# Mutating a nanobody against a Mov34/MPN/PAD-1 family protein

The target, a Mov34/MPN/PAD-1 family protein from Actinomycetes: MTAPRRPQLSLTQQAHNALRAYARASRRCEYGGVLVGYRTQNGLHIEDALLVPDHTAARTHYLRRGRDATTVLAEYLDLQSDPVIGYVGEWHTHPAPAPPSAIDHAAMRLMSSKNKRPVALVVAALELNHRDIQLYAMLSTPGSLPRRLLGRYNDVLIDVASL

The starting nanobody, numbered sequentially along its chain: QVQLQESGGGLVQAGGSLRLSCAASERLSNIRVVGWFRQAPGREREFLAQILWRSGIPYYAESVKDRTTISRDNAKNTVYLEMNNLNADDTGIYFCAASRFYAGLDPENFQYWGQGTQVTVSS

Backbone model:
Amino acid sequence: MTAPRRPQLSLTQQAHNALRAYARASRRCEYGGVLVGYRTQNGLHIEDALLVPDHTAARTHYLRRGRDATTVLAEYLDLQSDPVIGYVGEWHTHPAPAPPSAIDHAAMRLMSSKNKRPVALVVAALELNHRDIQLYAMLSTPGSLPRRLLGRYNDVLIDVASL
Amino acid sequence: QVQLQESGGGLVQAGGSLRLSCAASERLSNIRVVGWFRQAPGREREFLAQILWRSGIPYYAESVKDRTTISRDNAKNTVYLEMNNLNADDTGIYFCAASRFYAGLDPENFQYWGQGTQVTVSS
């Protein structure tokens, strides 16, 4: 069996359910927050998607360094006994099917460079039936030193997993 | 099992305020999020506000953000909802709900529900 060339992203059923609920709630505004999980050799595993409470529809897409994002993450990790679980990226919603924007790509490259590690963006877009979601994901890796402010993006296969 | 009981509903004049309480029957140690919803006749339950139980960080629906406050008292296992400047569209049954997960906003993310308390706004 040949290993895939593209990095893979998997989610627990809890993370998928949470993202769906956030997208269903986002008909009038975007929601967003942080992803927690761990890095694998070929990608990322997402354990949960945490809502950043002071996020608004007009906010930027990347909130890890904000006061509320830091507090939410710290609270989650304090209750978590598994030390491998940590920050792995960010998510936000779209009220209709739309993939990540050019602005999302640029922000991901900057975020990956600042973190010195791969980060994911998951966009949960509400489908036209207003119940189901379409997930779009990308993974950004830090570039070489001459391009340290730009990350490397790969298409990501999404696999929803039960844990 | 956690049981939730709302109180503080009733008749309120338009332009007035309400303050609801949601008391839990036992410690909320396994609860991560507590929220408030309301349901007008013939409508789906509408998210109003939620609070992270441990840290107290609130989040509000945009439609009520300017006139709503959620708070909690850990010692009393109680969450409060205060809403000002009421109008007829605020009439409905107000529900307290709790989630075992760091997830919210949608009713599907909440596993425990109170019976609800009626709020009626009159002119």

All structures here, and the effect of every mutation, were predicted by computer rather than measured.

1. Arg54→Gly, in CDR2, was predicted to be neutral. The arginine had formed a salt bridge with the target's Asp78 and rested against Glu75 and Leu79. Glycine offered only a backbone hydrogen bond to Glu75, and the nanobody's Tyr102 lost its own bond to that residue. The salt bridge appeared dispensable, and the parent stayed unchanged.

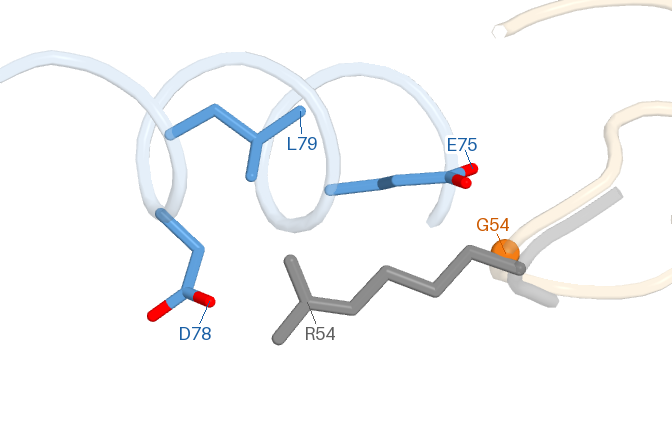
Arg54→Gly beside target Glu75, Asp78 and Leu79, with the old side chain in gray, the new in orange and target residues in blue. Throughout, dashed lines are the polar contacts of just the one model drawn; the text follows the consensus of the predictions, so the two can differ.

2. Ala103→Trp, in CDR3, was disfavored by the calculation. Alanine had only grazed the target, whereas tryptophan lay across Gln14, Asn17, Ala18, Ala21 and Tyr22. But the neighboring Phe101 came off target Gln14, and Tyr102 lost its hydrogen bonds to Tyr22 and Glu75. The large ring probably made room by displacing the loop.

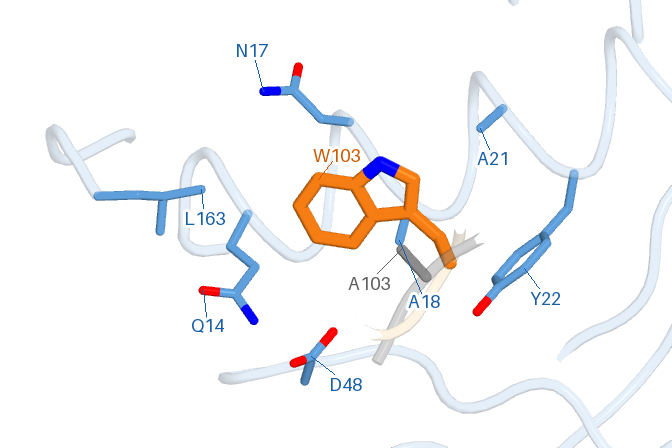
Ala103→Trp with target Gln14, Asn17, Ala18, Ala21 and Tyr22.

3. Arg54→Gln was predicted to be neutral. Glutamine gave up target Asp78 and Leu79 but stayed against Glu75, bonding to it through the backbone. The nanobody's Leu52 and Ala103 also settled onto Glu75 and Ala18, respectively. Position 54 again seemed not to need a charge, though the mutation was not kept.

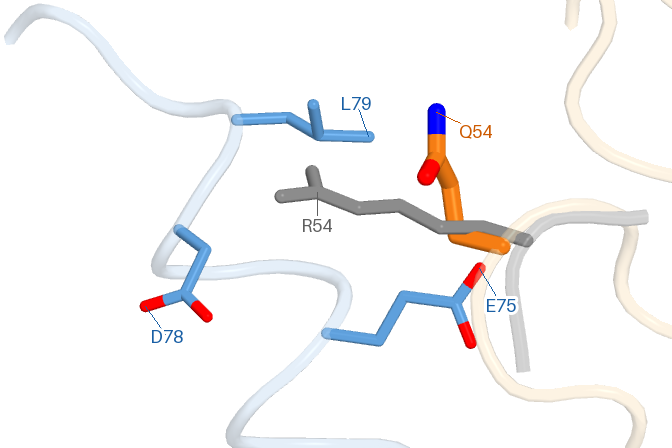
Arg54→Gln near target Glu75, Asp78 and Leu79.

4. The calculation strongly disfavored Asp106→Tyr. This CDR3 aspartate had sat against Ala21 and paired with Arg24 on a target helix. The variant could not be placed reliably, but losing the negative charge, adding a bulky ring, or both could account for the result.

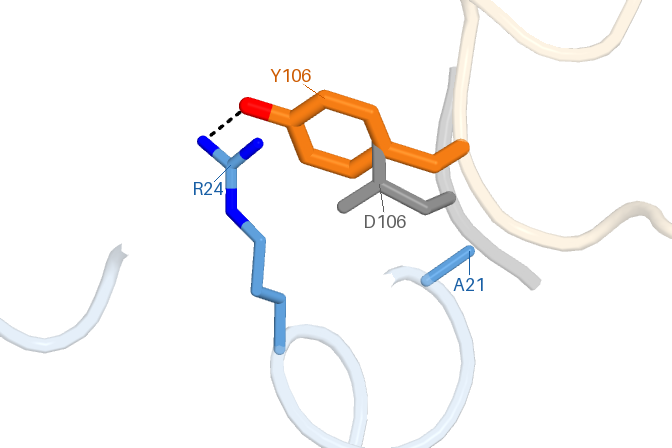
Asp106→Tyr with target Ala21 and Arg24.

5. Ser55→Thr, in CDR2, was predicted to be highly deleterious. Serine had hydrogen-bonded to target Glu75 through both its backbone and its hydroxyl, and the variant yielded no trustworthy complex. Threonine retains a hydroxyl, so its extra methyl group may have crowded the site or strained the loop.

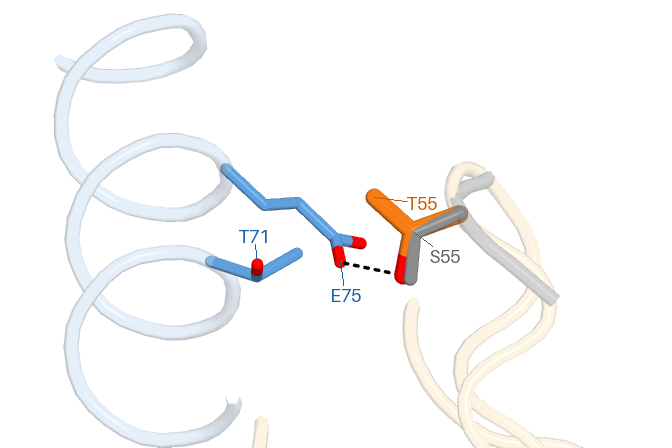
Ser55→Thr next to target Thr71 and Glu75.

6. Glu108→Trp, in CDR3, was predicted to be deleterious. Salt bridges to the target's Arg20 and Arg24 gave way to simple packing against Arg20. Elsewhere on the nanobody, Ala103 gained contact with Ala18, while Ser55 lost its backbone bond to Glu75. An aromatic ring seemed a poor substitute for an acid on this positively charged patch.

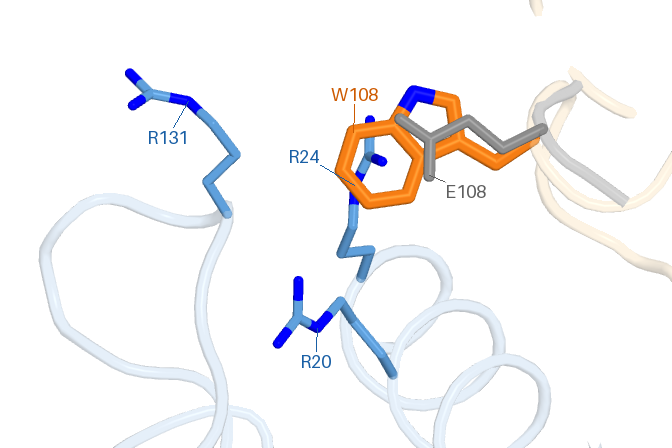
Glu108→Trp with target Arg20, Arg24 and Arg131.

7. Arg54→Tyr + Ser55→Asn + Tyr59→Gln + Tyr102→Met was heavily disfavored by the calculation. In the parent, Arg54, Ser55 and Tyr102 all engaged target Glu75, while Tyr59 covered the loop residues Tyr31 and Pro53. Disturbing so much together plausibly explained the lack of a reliable model, but no single mutation could be blamed.

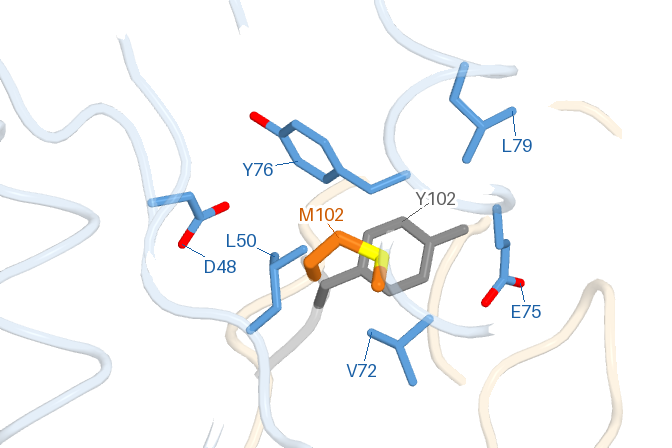
Tyr102→Met among target Leu50, Val72, Glu75, Tyr76 and Leu79.

8. Phe101→Thr, in CDR3, was predicted to be beneficial. Threonine touched target Gln14 just as phenylalanine had, and a small polar side chain may suit that polar neighbor better. The nanobody's Leu52 and Ala103 gained contacts with Glu75 and Ala18, but the neutral Arg54→Gln variant had shown those too, so they did not explain the gain. This variant became the parent.

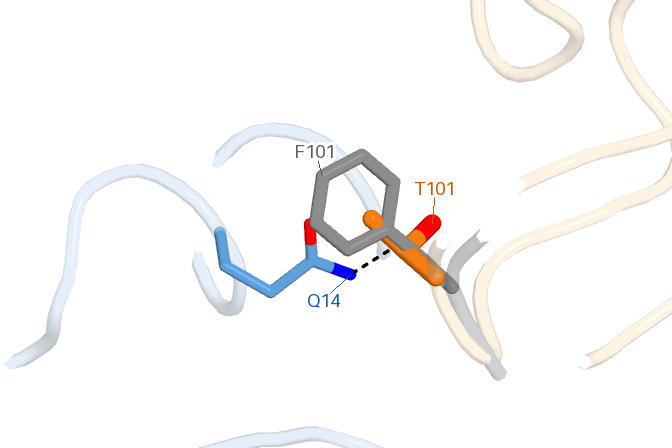
Phe101→Thr against target Gln14.

9. Asn30→Gly + Leu52→Ser + Ser99→Gly + Thr101→Phe was predicted to be strongly deleterious, and its placement was uncertain. The set shortened the leucine lying against target Glu75 and undid the previous gain. Asn30 and Ser99 had made no consistent contact with the target, but glycines there might have loosened CDR1 and CDR3.

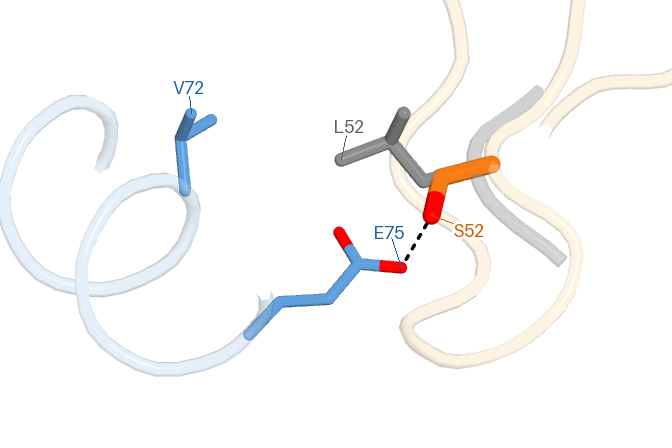
Leu52→Ser near target Val72 and Glu75.

10. Gly104→Met, in CDR3, was sharply disfavored by the calculation. Glycine had only brushed target Ala21 and Tyr22. Methionine reached Leu51 on a target strand, while the nanobody's Tyr102 stopped packing against Glu75. In this parent the added side chain may have nudged the loop, although the contact changes looked modest for so large a drop.

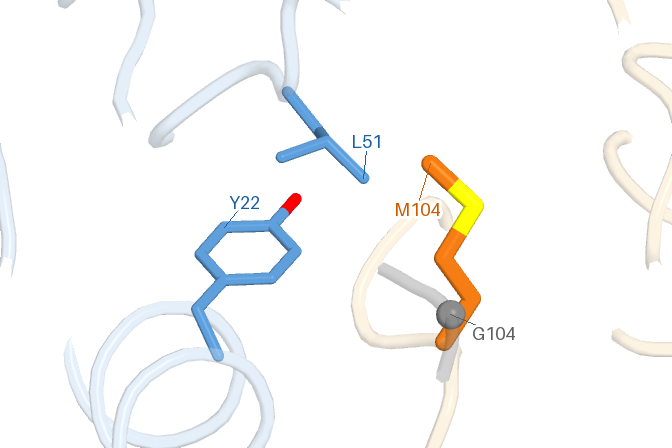
Gly104→Met with target Tyr22 and Leu51.

11. Asp106→Glu was predicted to be neutral. The longer acid preserved the contact with target Ala21 and the salt bridge to Arg24, and also lay along that arginine. The nanobody's Leu52 picked up Val72. Beside the tyrosine result, this suggested that an acid of either length suited the site. The parent kept aspartate.

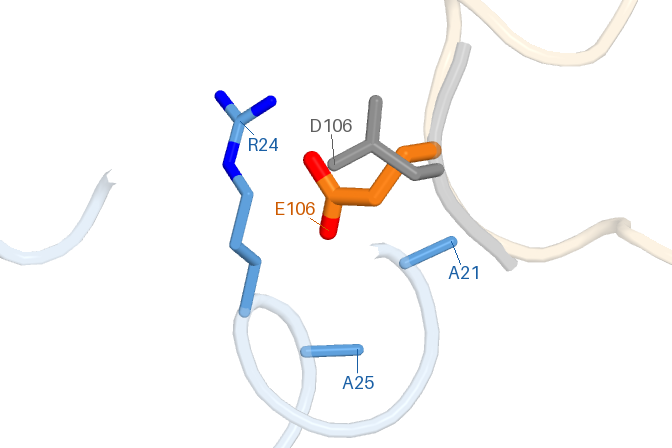
Asp106→Glu beside target Ala21, Arg24 and Ala25.

12. Tyr102→Leu was predicted to be severely deleterious. This CDR3 tyrosine had nestled among target Leu50, Glu75, Tyr76 and Leu79, hydrogen-bonding to Glu75 and, through its backbone, to Tyr22. Leucine retained only Leu50 and Tyr76. In CDR2, Ile57 gained Asp68, but Leu52 left Glu75 and Ser55 lost its backbone bond there. The site apparently needed tyrosine's reach, its hydroxyl, or both.

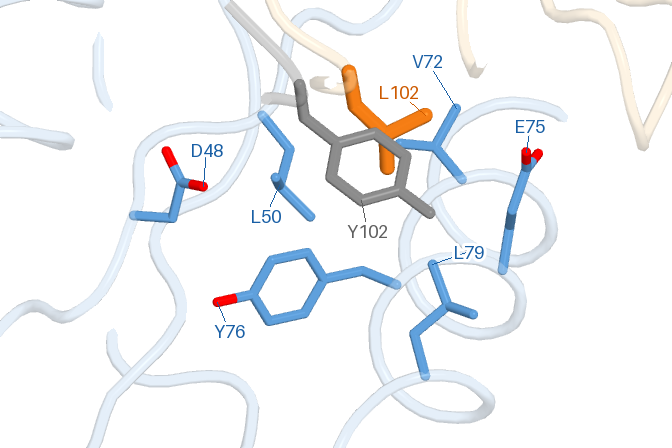
Tyr102→Leu among target Leu50, Glu75, Tyr76 and Leu79.

13. The calculation strongly disfavored Gln50→Tyr + Ile57→Thr + Tyr59→Ile + Thr101→Ser. In the parent, Ile57 had leaned on target Pro53 and Thr71, Tyr59 on Tyr31, Leu51 and Pro53, and Thr101 on Gln14, while Gln50 just skimmed Leu51. With no dependable model, poorer coverage of the nonpolar patch around Pro53 remained only one possible cause.

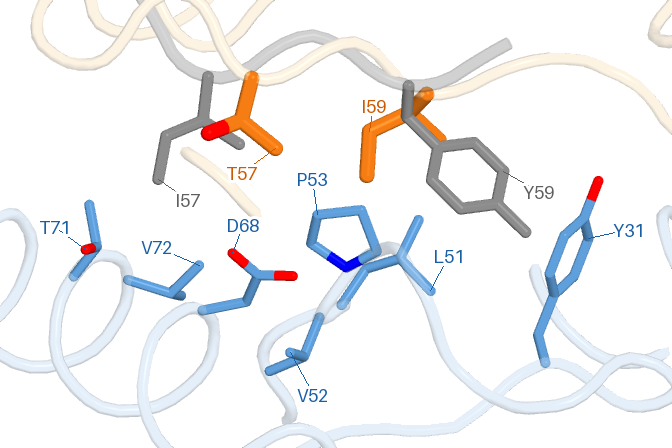
Tyr59→Ile and Ile57→Thr with target Tyr31, Leu51, Pro53 and Thr71.

14. Tyr102→Phe + Ala103→Gly + Gly104→Lys + Leu105→Arg was predicted to be highly deleterious, with no credible arrangement of the complex. It removed the hydroxyl that bonded to target Glu75 and the methyl that touched Ala18. It also put positive charges into CDR3 where Leu105 had fitted against target Tyr22, Ala25, Tyr31 and Leu51, a largely nonpolar surface near Arg24. Any of these changes could have contributed.

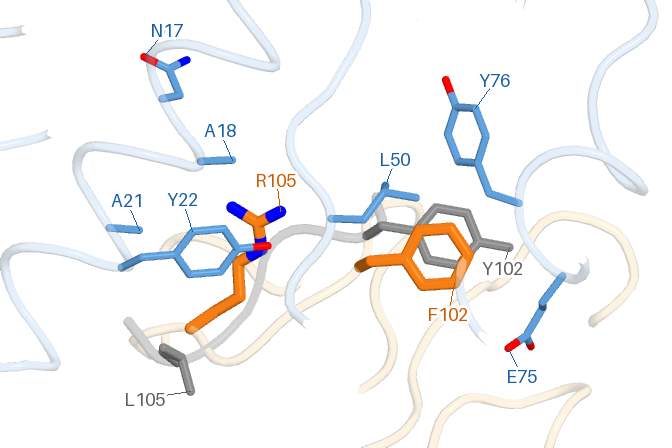
Tyr102→Phe and Leu105→Arg with target Ala21, Tyr22, Leu50, Glu75 and Tyr76.

15. Pro58→Ala + Tyr59→Trp + Gly104→Gln + Leu105→Ser was strongly disfavored by the calculation. Pro58 and Gly104 had hardly met the target, but Tyr59 and Leu105 both lay against its Tyr31 and Leu51. Enlarging one while making the other small and polar may have spoiled that fit, though the model was too uncertain to show it.

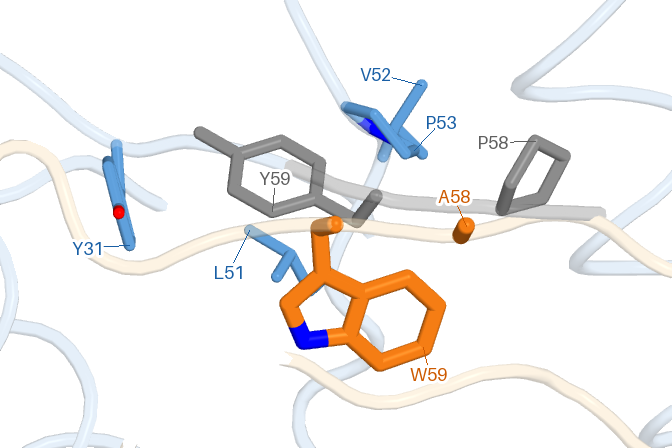
Tyr59→Trp and Pro58→Ala near target Tyr31, Leu51, Val52 and Pro53.

16. Asn109→Thr, in CDR3, was predicted to be beneficial. Asparagine had lightly touched target Asn17 and Ala21, and threonine only grazed Ala21. The contacts offered no clear explanation, though an effect on loop shape was possible. The variant was carried forward as the parent.

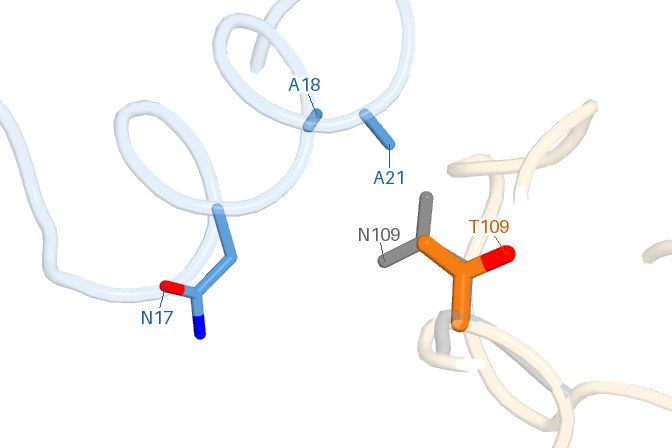
Asn109→Thr beside target Asn17, Ala18 and Ala21.

17. Ile57→Val + Pro58→Thr + Gly104→Met + Asp106→Glu was favored by the calculation. Valine kept target Pro53 and Thr71 and added Val72, while Thr58, like the proline, scarcely touched Pro53. Nearby, the nanobody's Tyr59 left Tyr31, gained Val52 and hydrogen-bonded to the backbone of Leu51. Met104 again reached Leu51, this time with Tyr102 still against Glu75, and Glu106 kept the Arg24 salt bridge while extending to Ala25. Alone in an earlier parent, Met104 had been strongly disfavored and Glu106 neutral, so context evidently mattered. No mutation could be credited individually, and all were kept.

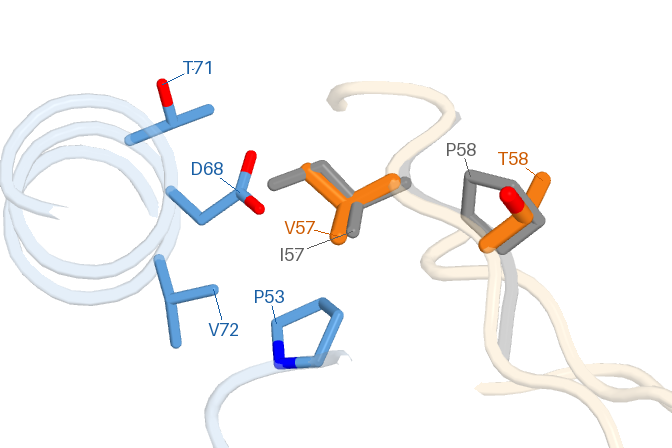
Ile57→Val and Pro58→Thr with target Pro53, Thr71 and Val72.

That last variant was the best overall, strongly favored over the starting nanobody and modelled with a confident interface. It carried Ile57→Val + Pro58→Thr + Phe101→Thr + Gly104→Met + Asp106→Glu + Asn109→Thr.

Its sequence: QVQLQESGGGLVQAGGSLRLSCAASERLSNIRVVGWFRQAPGREREFLAQILWRSGVTYYAESVKDRTTISRDNAKNTVYLEMNNLNADDTGIYFCAASRTYAMLEPETFQYWGQGTQVTVSS

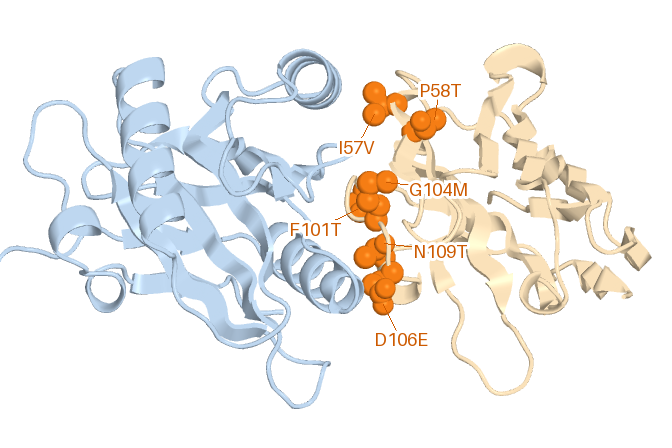
The final complex, with the target in pale blue, the nanobody in pale orange and side chains that differ from the start as orange spheres.

Against this target, the predictions favored a nanobody that held Glu75 with a serine at position 55 and a tyrosine at 102, the latter also packing on Leu50, Tyr76 and Leu79. They favored acids at 106 and 108, facing the target's Arg20 and Arg24. Nonpolar contacts from Val57, Tyr59 and Leu105 covered the surface around target Leu51 and Pro53, although those positions were only ever changed in combination. Threonine was preferred at 101 and 109, and position 54 tolerated losing its salt bridge.

The calculations argued against large aromatic residues at 103, 106 and 108, threonine at 55 and leucine at 102. Methionine at 104 was acceptable only alongside other changes. As that position and Trp103 showed, a new contact was no guarantee of better predicted binding, particularly when Tyr102 lost part of its hold on the target.